Designing a minibinder for V-type ATP synthase subunit F

How does a small, soluble protein cover a surface rich in methionine, leucine and aromatic side chains while accommodating the polar groups among them? That is the problem posed by this site on V-type ATP synthase subunit F, which spans both helices and strands.

The target sequence: MAVIADPETAQGFRLAGLEGYGASSAEEAQSLLETLVERGGYALVAVDEALLPDPERAVERLMRGRDLPVLLPIAGLKEAFQGHDVEGYMRELVRKTIGFDIKL

The starting design, a helical minibinder of 90 residues: SSKKEKKEKKEEEKKIILEIIIILAVMLIAYNKENEKENKEFYEKLKKADSMSLEETEKIVMDFLDEQAKYNKKFELLKKVFVYYYKKLN

Predicted structure:
């Protein structure tokens, strides 16, 4: 799997042994995402949604005619975990991915 | 389709769910700024996951969530989410 996020967050994922890729702009994140999709071999690519201004359009464009990778737009840490509905966020995130994968 | 094809698709779905749970666990660790020693042990085990089976990786993740859930309700919620979806796929 791969994760595209701001440089500091990406380094945090690399400390966990994951393929973290840093981006400082939406343009840089989109270029990385296209590179990873073309490279292949990923079941899942997570991207900070702050780096994808239109995540539904990005998913639609990249997944045209493709089964993998699953593109997972993730929230920033504060947005994901400071709210009182953390369980709802986690359930919805997993449900969104299952919906994409079940159609394979 | 053959039994082999269905088994392979089911295993890929399990892999995707496990990868999502790993991402959420790492995000929770970063958010809570928990004890670095326990997190480091989990991370070292995850780094070996590329050479391990899906079942072995599942056990590492579940064991970590079981331990963290004793002390943190957010990890208890993540454990419940993982168990729910894992049960659905089996």
């Amino acid at each position: 799997m791969a994760v595209i996020a701001d440089p500091e967050t990406a380094q945090g994922f690399r400390l966990a042994g994951l393929e973290g890729y840093g981006a400082s702009s939406a343009e840089e994140a989109q270029s990385l995402l296209e590179t990873l999709v073309e490279r292949g071999g990923y079941a899942l690519v997570a991207v900070d949604e702050a780096l994808l201004p239109d995540p539904e359009r990005a998913v639609e464009r990249l997944m045209r005619g493709r089964d993998l990778p699953v593109l997972l737009p993730i929230a920033g840490l504060k947005e994901a975990f400071q709210g009182h509905d953390v369980e709802g966020y986690m359930r919805e995130l997993v449900r969104k991915t299952i919906g994409f994968d079940i159609k394979l | 389709s053959s039994k082999k094809e269905k088994k392979e698709k089911k295993e890929e779905e399990k892999k995707i769910i496990l990868e999502i749970i790993i991402i959420l666990a790492v995000m929770l660790i970063a958010y809570n700024k928990e004890n670095e020693k326990e997190n480091k042990e989990f991370y070292e085990k995850l780094k070996k996951a590329d050479s391990m089976s899906l079942e072995e990786t599942e056990k590492i993740v579940m064991d970590f969530l079981d331990e963290q859930a004793k002390y943190n309700k957010k990890f208890e919620l993540l454990k419940k989410v993982f168990v729910y979806y894992y049960k659905k796929l089996n």

All structures and binding outcomes here are computed, not measured. Each candidate is made from the current lead, initially the starting design, and compared with it. Substitutions are always in the binder and carry forward only when their candidate takes the lead.

1. What does asparagine in place of Ile16, in helix 1, do? Prediction: binding is much weaker. Ile16 only grazes target Ala43, Val70, Thr97 and Asp101, yet with asparagine the binder cannot be placed reliably. Such light contacts explain little, though asparagine's poor fit to helices may contribute.

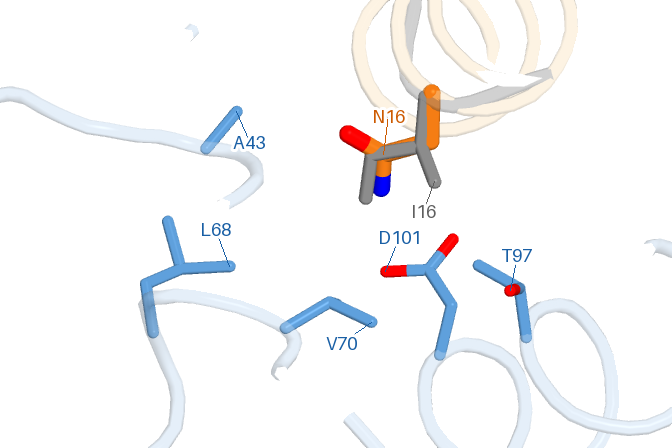
Asparagine (orange) in place of Ile16 (gray), with target residues including Ala43, Val70 and Thr97 in blue. These views use one predicted model apiece and draw its polar contacts as dashes; only those that persist from model to model count as bonds in the text.

2. How does lysine in place of Glu19, in helix 1, fare? Prediction: affinity falls sharply. Glu19 rests against target Met1, and reversing its charge leaves no dependable model of the complex. A positive charge may be unwelcome near the target's amino terminus.

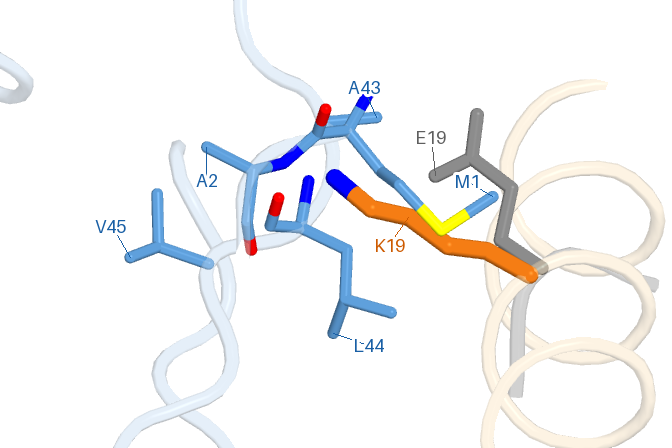
Lysine in place of Glu19, with target Met1, Ala43 and Leu44.

3. What about lysine in place of Leu77, in helix 4? Prediction: the candidate comes out far behind. Leu77 lies against target Glu87, so lysine might seem a natural partner, but no convincing bound arrangement emerges. Leucine's nonpolar bulk may matter more than a possible charge pair.

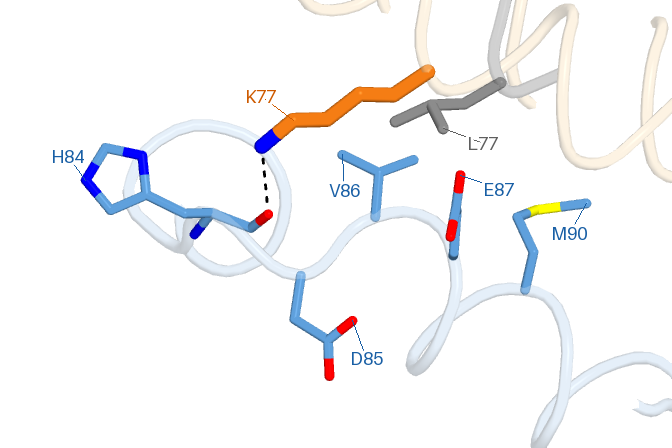
Lysine in place of Leu77, with target Val86, Glu87 and Met90.

4. What follows from glutamine in place of Leu24, in helix 1, and phenylalanine in place of Leu78, in helix 4? Prediction: binding is far weaker. Both leucines meet target Met90, and Leu24 also meets target Leu93. The candidate's placement is uncertain; added polarity, added bulk or both could upset this greasy patch.

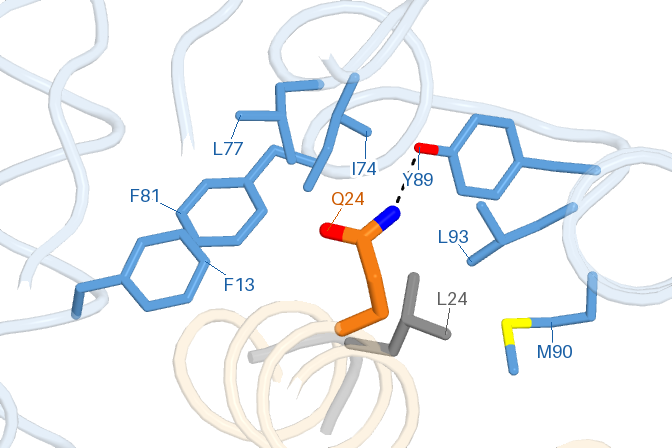
Glutamine in place of Leu24, with target Tyr89, Met90 and Leu93.

5. How does helix 1 take glutamine in place of Met27 and methionine in place of Ala30? Prediction: binding is much stronger, and this becomes the current lead. Gln27 gives up target Ile74 but keeps Phe13, Leu77 and Phe81, adding hydrogen bonds to the target's Ala75 backbone and Tyr89. Where Ala30 only brushes target Leu77, Met30 settles against it and reaches target Thr9, Gly12 and Phe13. Polar pairing and fuller packing may both help, but their shares cannot be separated.

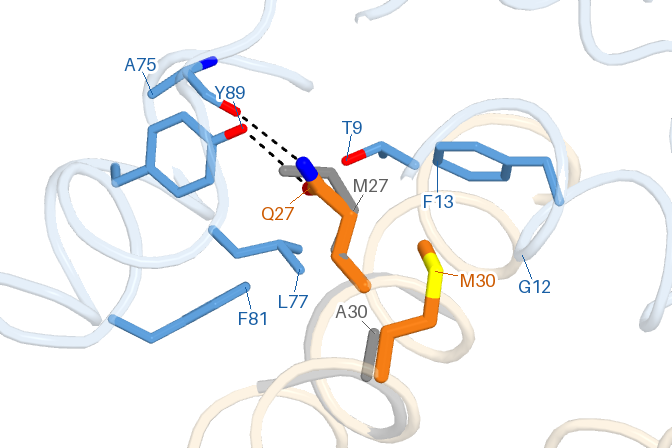
Glutamine in place of Met27 and methionine in place of Ala30, with target Phe13, Ala75, Leu77 and Tyr89.

6. What does isoleucine in place of Ala49, in helix 2, do? Prediction: affinity falls steeply. Ala49 has no consistent contact with the target, and the isoleucine version finds no reliable placement. The contacts do not explain this result.

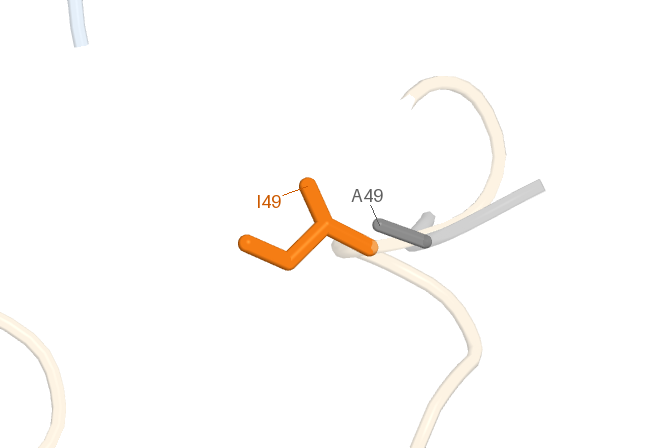
Isoleucine in place of Ala49, with no target residue near enough to show.

7. What comes of leucine in place of Glu12 and lysine in place of Glu13, early in helix 1? Prediction: the pair comes out ahead and joins the current lead. Glu12 has no lasting partner, whereas Leu12 meets target Leu68, Ile102 and Leu104. Position 13 only skims the target before and after, and binder Lys9 gains target Leu104. An extended hydrophobic patch is a plausible cause, though the altered charge could also count.

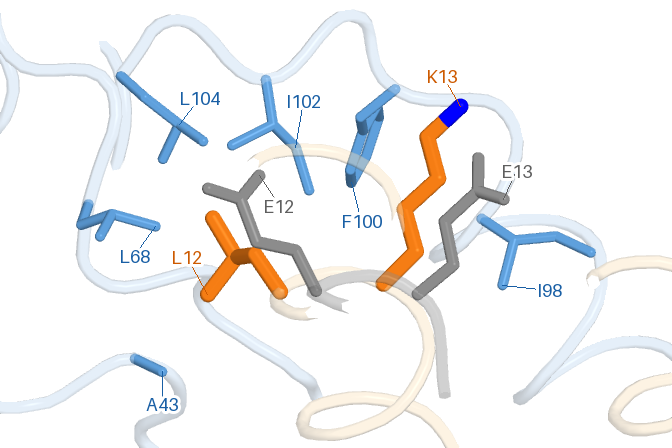
Leucine in place of Glu12 and lysine in place of Glu13, with target Leu68, Ile102 and Leu104.

8. How does alanine in place of Tyr31, in helix 1, compare? Prediction: binding is weaker. The tyrosine covers target Leu77 and Phe81, while alanine scarcely reaches the former. New contacts elsewhere, including a hydrogen bond from binder Lys74 to the target's Phe81 backbone, apparently do not make up for the ring.

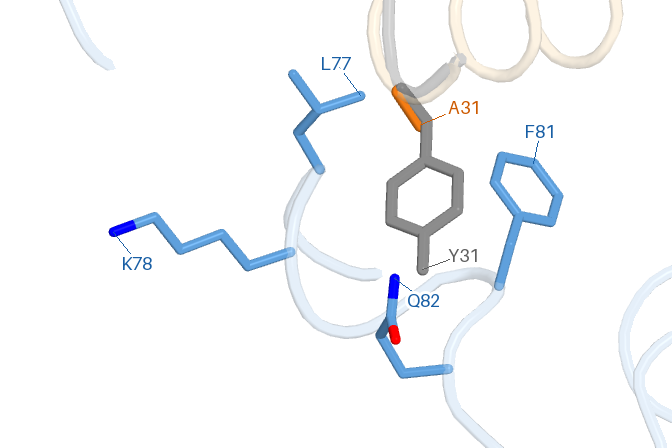
Alanine in place of Tyr31, with target Leu77 and Phe81.

9. What happens with proline in place of Leu24, in helix 1, and threonine in place of Lys80, in helix 4? Prediction: affinity falls a long way. Leu24's packing against target Met90 and Leu93 disappears, as does Lys80's salt bridge to target Glu87. The binder shifts, and neither new residue holds a contact. Proline probably distorts the helix, but either substitution could be costly.

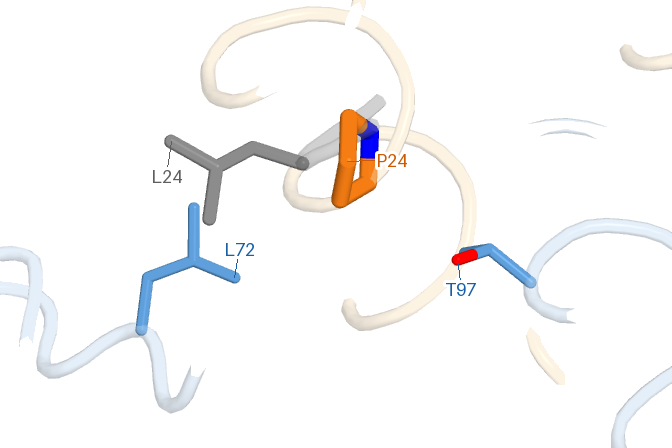
Proline in place of Leu24, with target Leu72 and Thr97.

10. What about valine in place of Ile22 and isoleucine in place of Leu24, both in helix 1? Prediction: the candidate finishes far behind. Position 22 loses target Met1 and Leu18, position 24 loses target Met90 and Leu93, and neither finds a stable replacement. Both remain hydrophobic, which suggests that reach or branching matters at one or both.

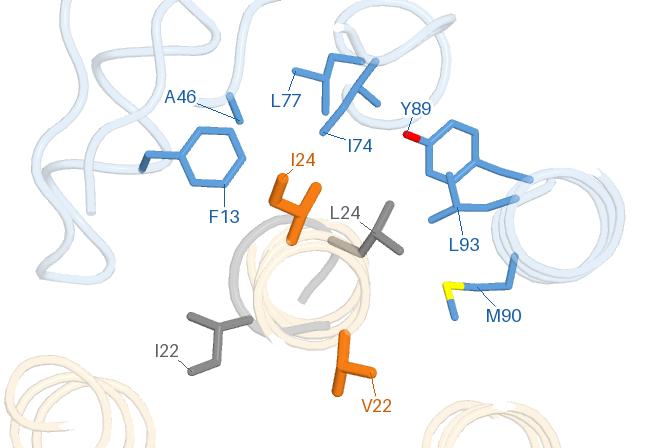
Valine in place of Ile22 and isoleucine in place of Leu24, with target Phe13, Met90 and Leu93.

11. How does helix 2 take tryptophan in place of Tyr43? Prediction: affinity falls. Tyrosine touches target Leu15 and Ala16, but tryptophan keeps only Ala16, and some distant contacts rearrange. The larger ring may sit less well against this target helix.

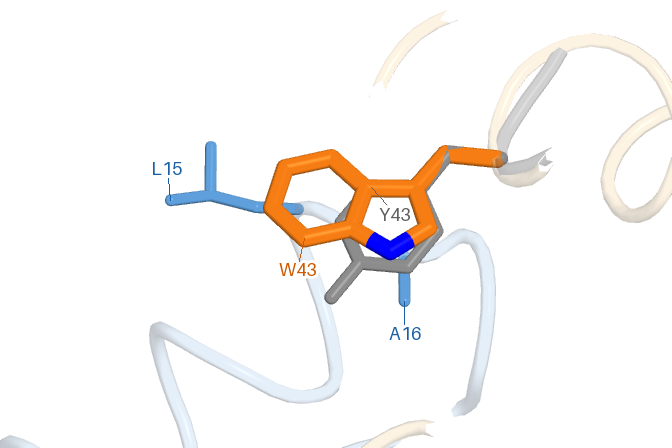
Tryptophan in place of Tyr43, with target Leu15 and Ala16.

12. What does isoleucine in place of Ala49 do now that the binder carries Leu12 and Lys13? Prediction: binding is stronger, making this the current lead. Ile49 lightly touches target Met1, where alanine has no regular contact. Binder Lys80 gains packing against target Glu87, while contacts with target Val94 and Ala16 are lost elsewhere. These small changes hardly explain the reversal from candidate 6, which cautions against judging a substitution in only one background.

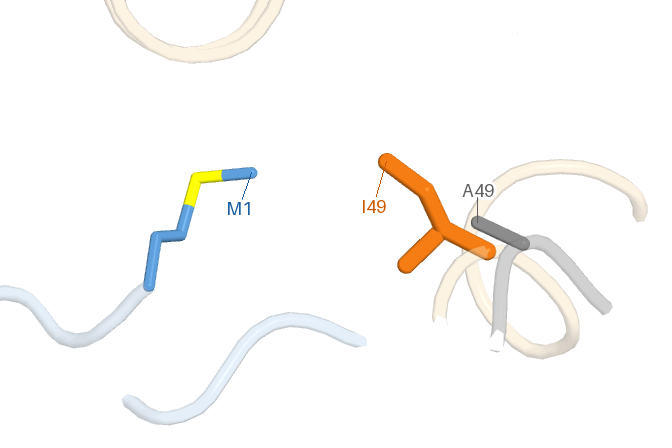
Isoleucine in place of Ala49, with target Met1.

13. What follows from methionine in place of Lys9 and proline in place of Met30, both in helix 1? Prediction: binding is much weaker. In the current lead, Lys9 meets target Leu104 and Met30 covers target Gly12, Phe13 and Leu77; the candidate yields no trustworthy complex. Proline lacks the backbone hydrogen that a helix needs and is the likelier cause, although it is not tested alone.

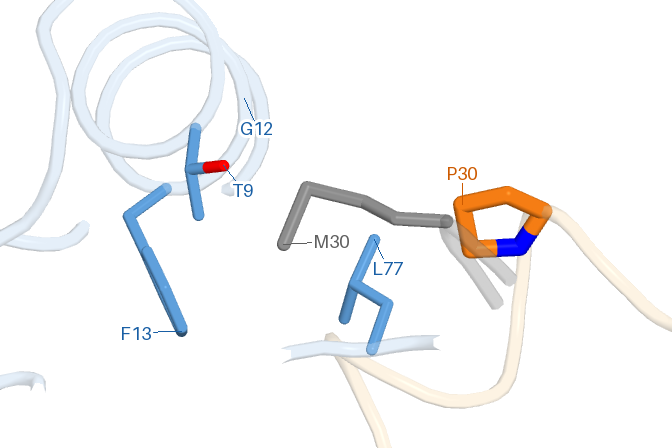
Proline in place of Met30, with target Gly12, Phe13 and Leu77.

14. How do methionine in place of Leu24 and glycine in place of Met30 fare in that helix? Prediction: they come out far behind. Met24 keeps target Met90 and Leu93 but loses Tyr89. Gly30 loses target Gly12 and Phe13 and hardly reaches Leu77. Glycine's missing side chain and flexibility could explain the drop, but Met24 may share responsibility.

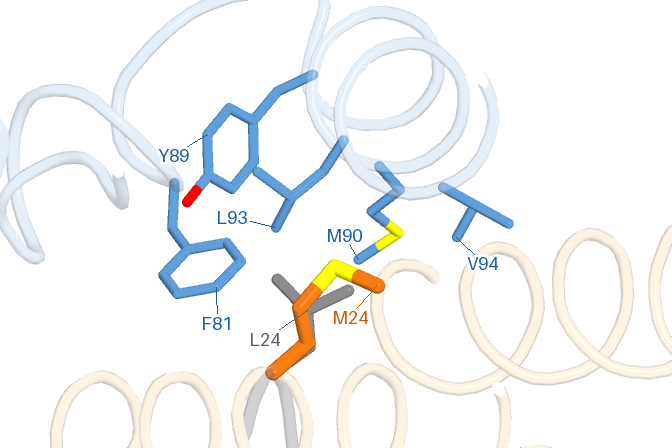
Methionine in place of Leu24, with target Tyr89, Met90 and Leu93.

15. What comes of glutamine in place of Leu28, in helix 1, and phenylalanine in place of Tyr43, in helix 2? Prediction: binding is weaker. Gln28 still meets target Phe81, though with a more polar side chain. Phe43, like tryptophan earlier, keeps target Ala16 and loses Leu15. Tyrosine may fit that spot best, but this pair cannot settle the matter.

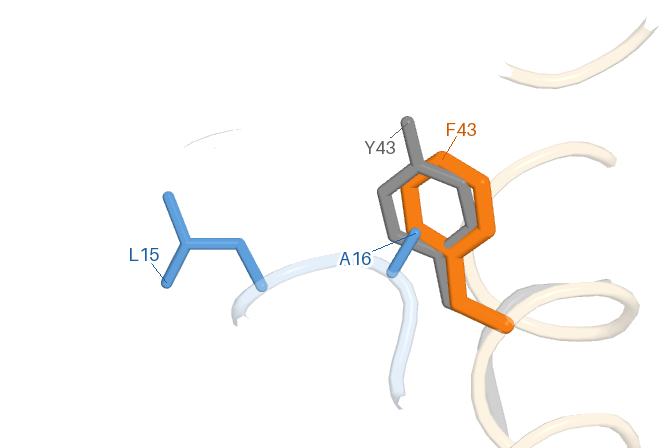
Phenylalanine in place of Tyr43, with target Leu15 and Ala16.

16. What happens with arginine in place of Lys15 and proline in place of Glu19, in helix 1? Prediction: affinity falls sharply. Lys15 lies against target Ala43, and Glu19 against target Met1 and Leu44; after the substitutions, the binding arrangement is unresolved. Losing glutamate or putting proline mid-helix could be responsible, and an effect of arginine cannot be excluded.

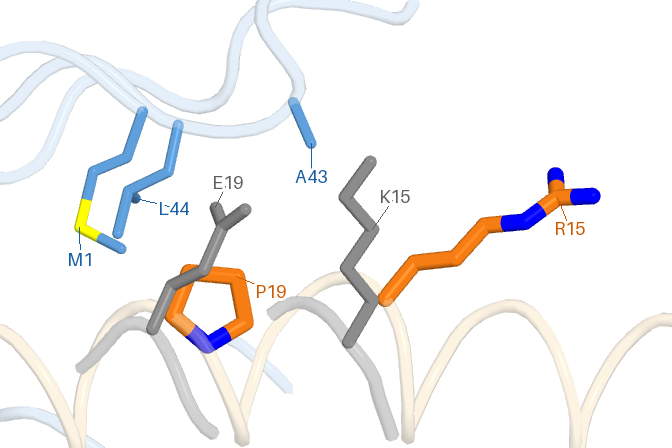
Arginine in place of Lys15 and proline in place of Glu19, with target Met1, Ala43 and Leu44.

The best design overall is candidate 12, which carries Leu12, Lys13, Gln27, Met30 and Ile49. Its interface is modelled with confidence, and its predicted binding is much stronger than the starting design's.

Its sequence: SSKKEKKEKKELKKKIILEIIIILAVQLIMYNKENEKENKEFYEKLKKIDSMSLEETEKIVMDFLDEQAKYNKKFELLKKVFVYYYKKLN

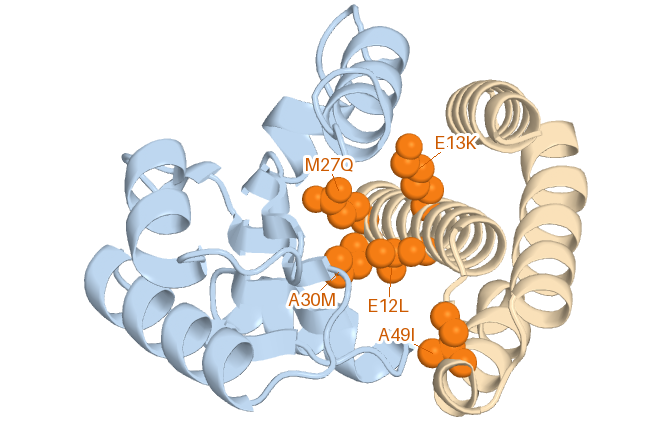
The final complex, with the target pale blue, the binder pale orange and side chains that differ from the start as orange spheres.

The predictions favor a long, mostly hydrophobic face on binder helix 1. Ile20 and Leu24 meet the target helix around Leu93, while Ile22, Ile23 and Val26 cover the region of target Met1 and Phe13. Leu28 and the ring of Tyr31 lie against target Phe81. Within this face, the favored pairing is a glutamine at 27, which hydrogen bonds to the target backbone, with a long nonpolar methionine at 30. Leucine at 12, favored together with lysine at 13, extends the face to target Leu68.

On the flanks, the models prefer tyrosine at binder position 43 and leucine at 77. Binder Leu78, Val81 and Tyr85 line the target helix from Met90 to Ile98, and binder Lys80 pairs with target Glu87. Isoleucine at 49 is favored only in the background containing Leu12 and Lys13.

The predictions argue against asparagine at binder position 16, lysine at 19 or 77, alanine at 31 and tryptophan at 43. Every candidate that replaces Leu24, removes Met30 or puts proline into helix 1 also falls far behind in the prediction, although each of those carries a second substitution.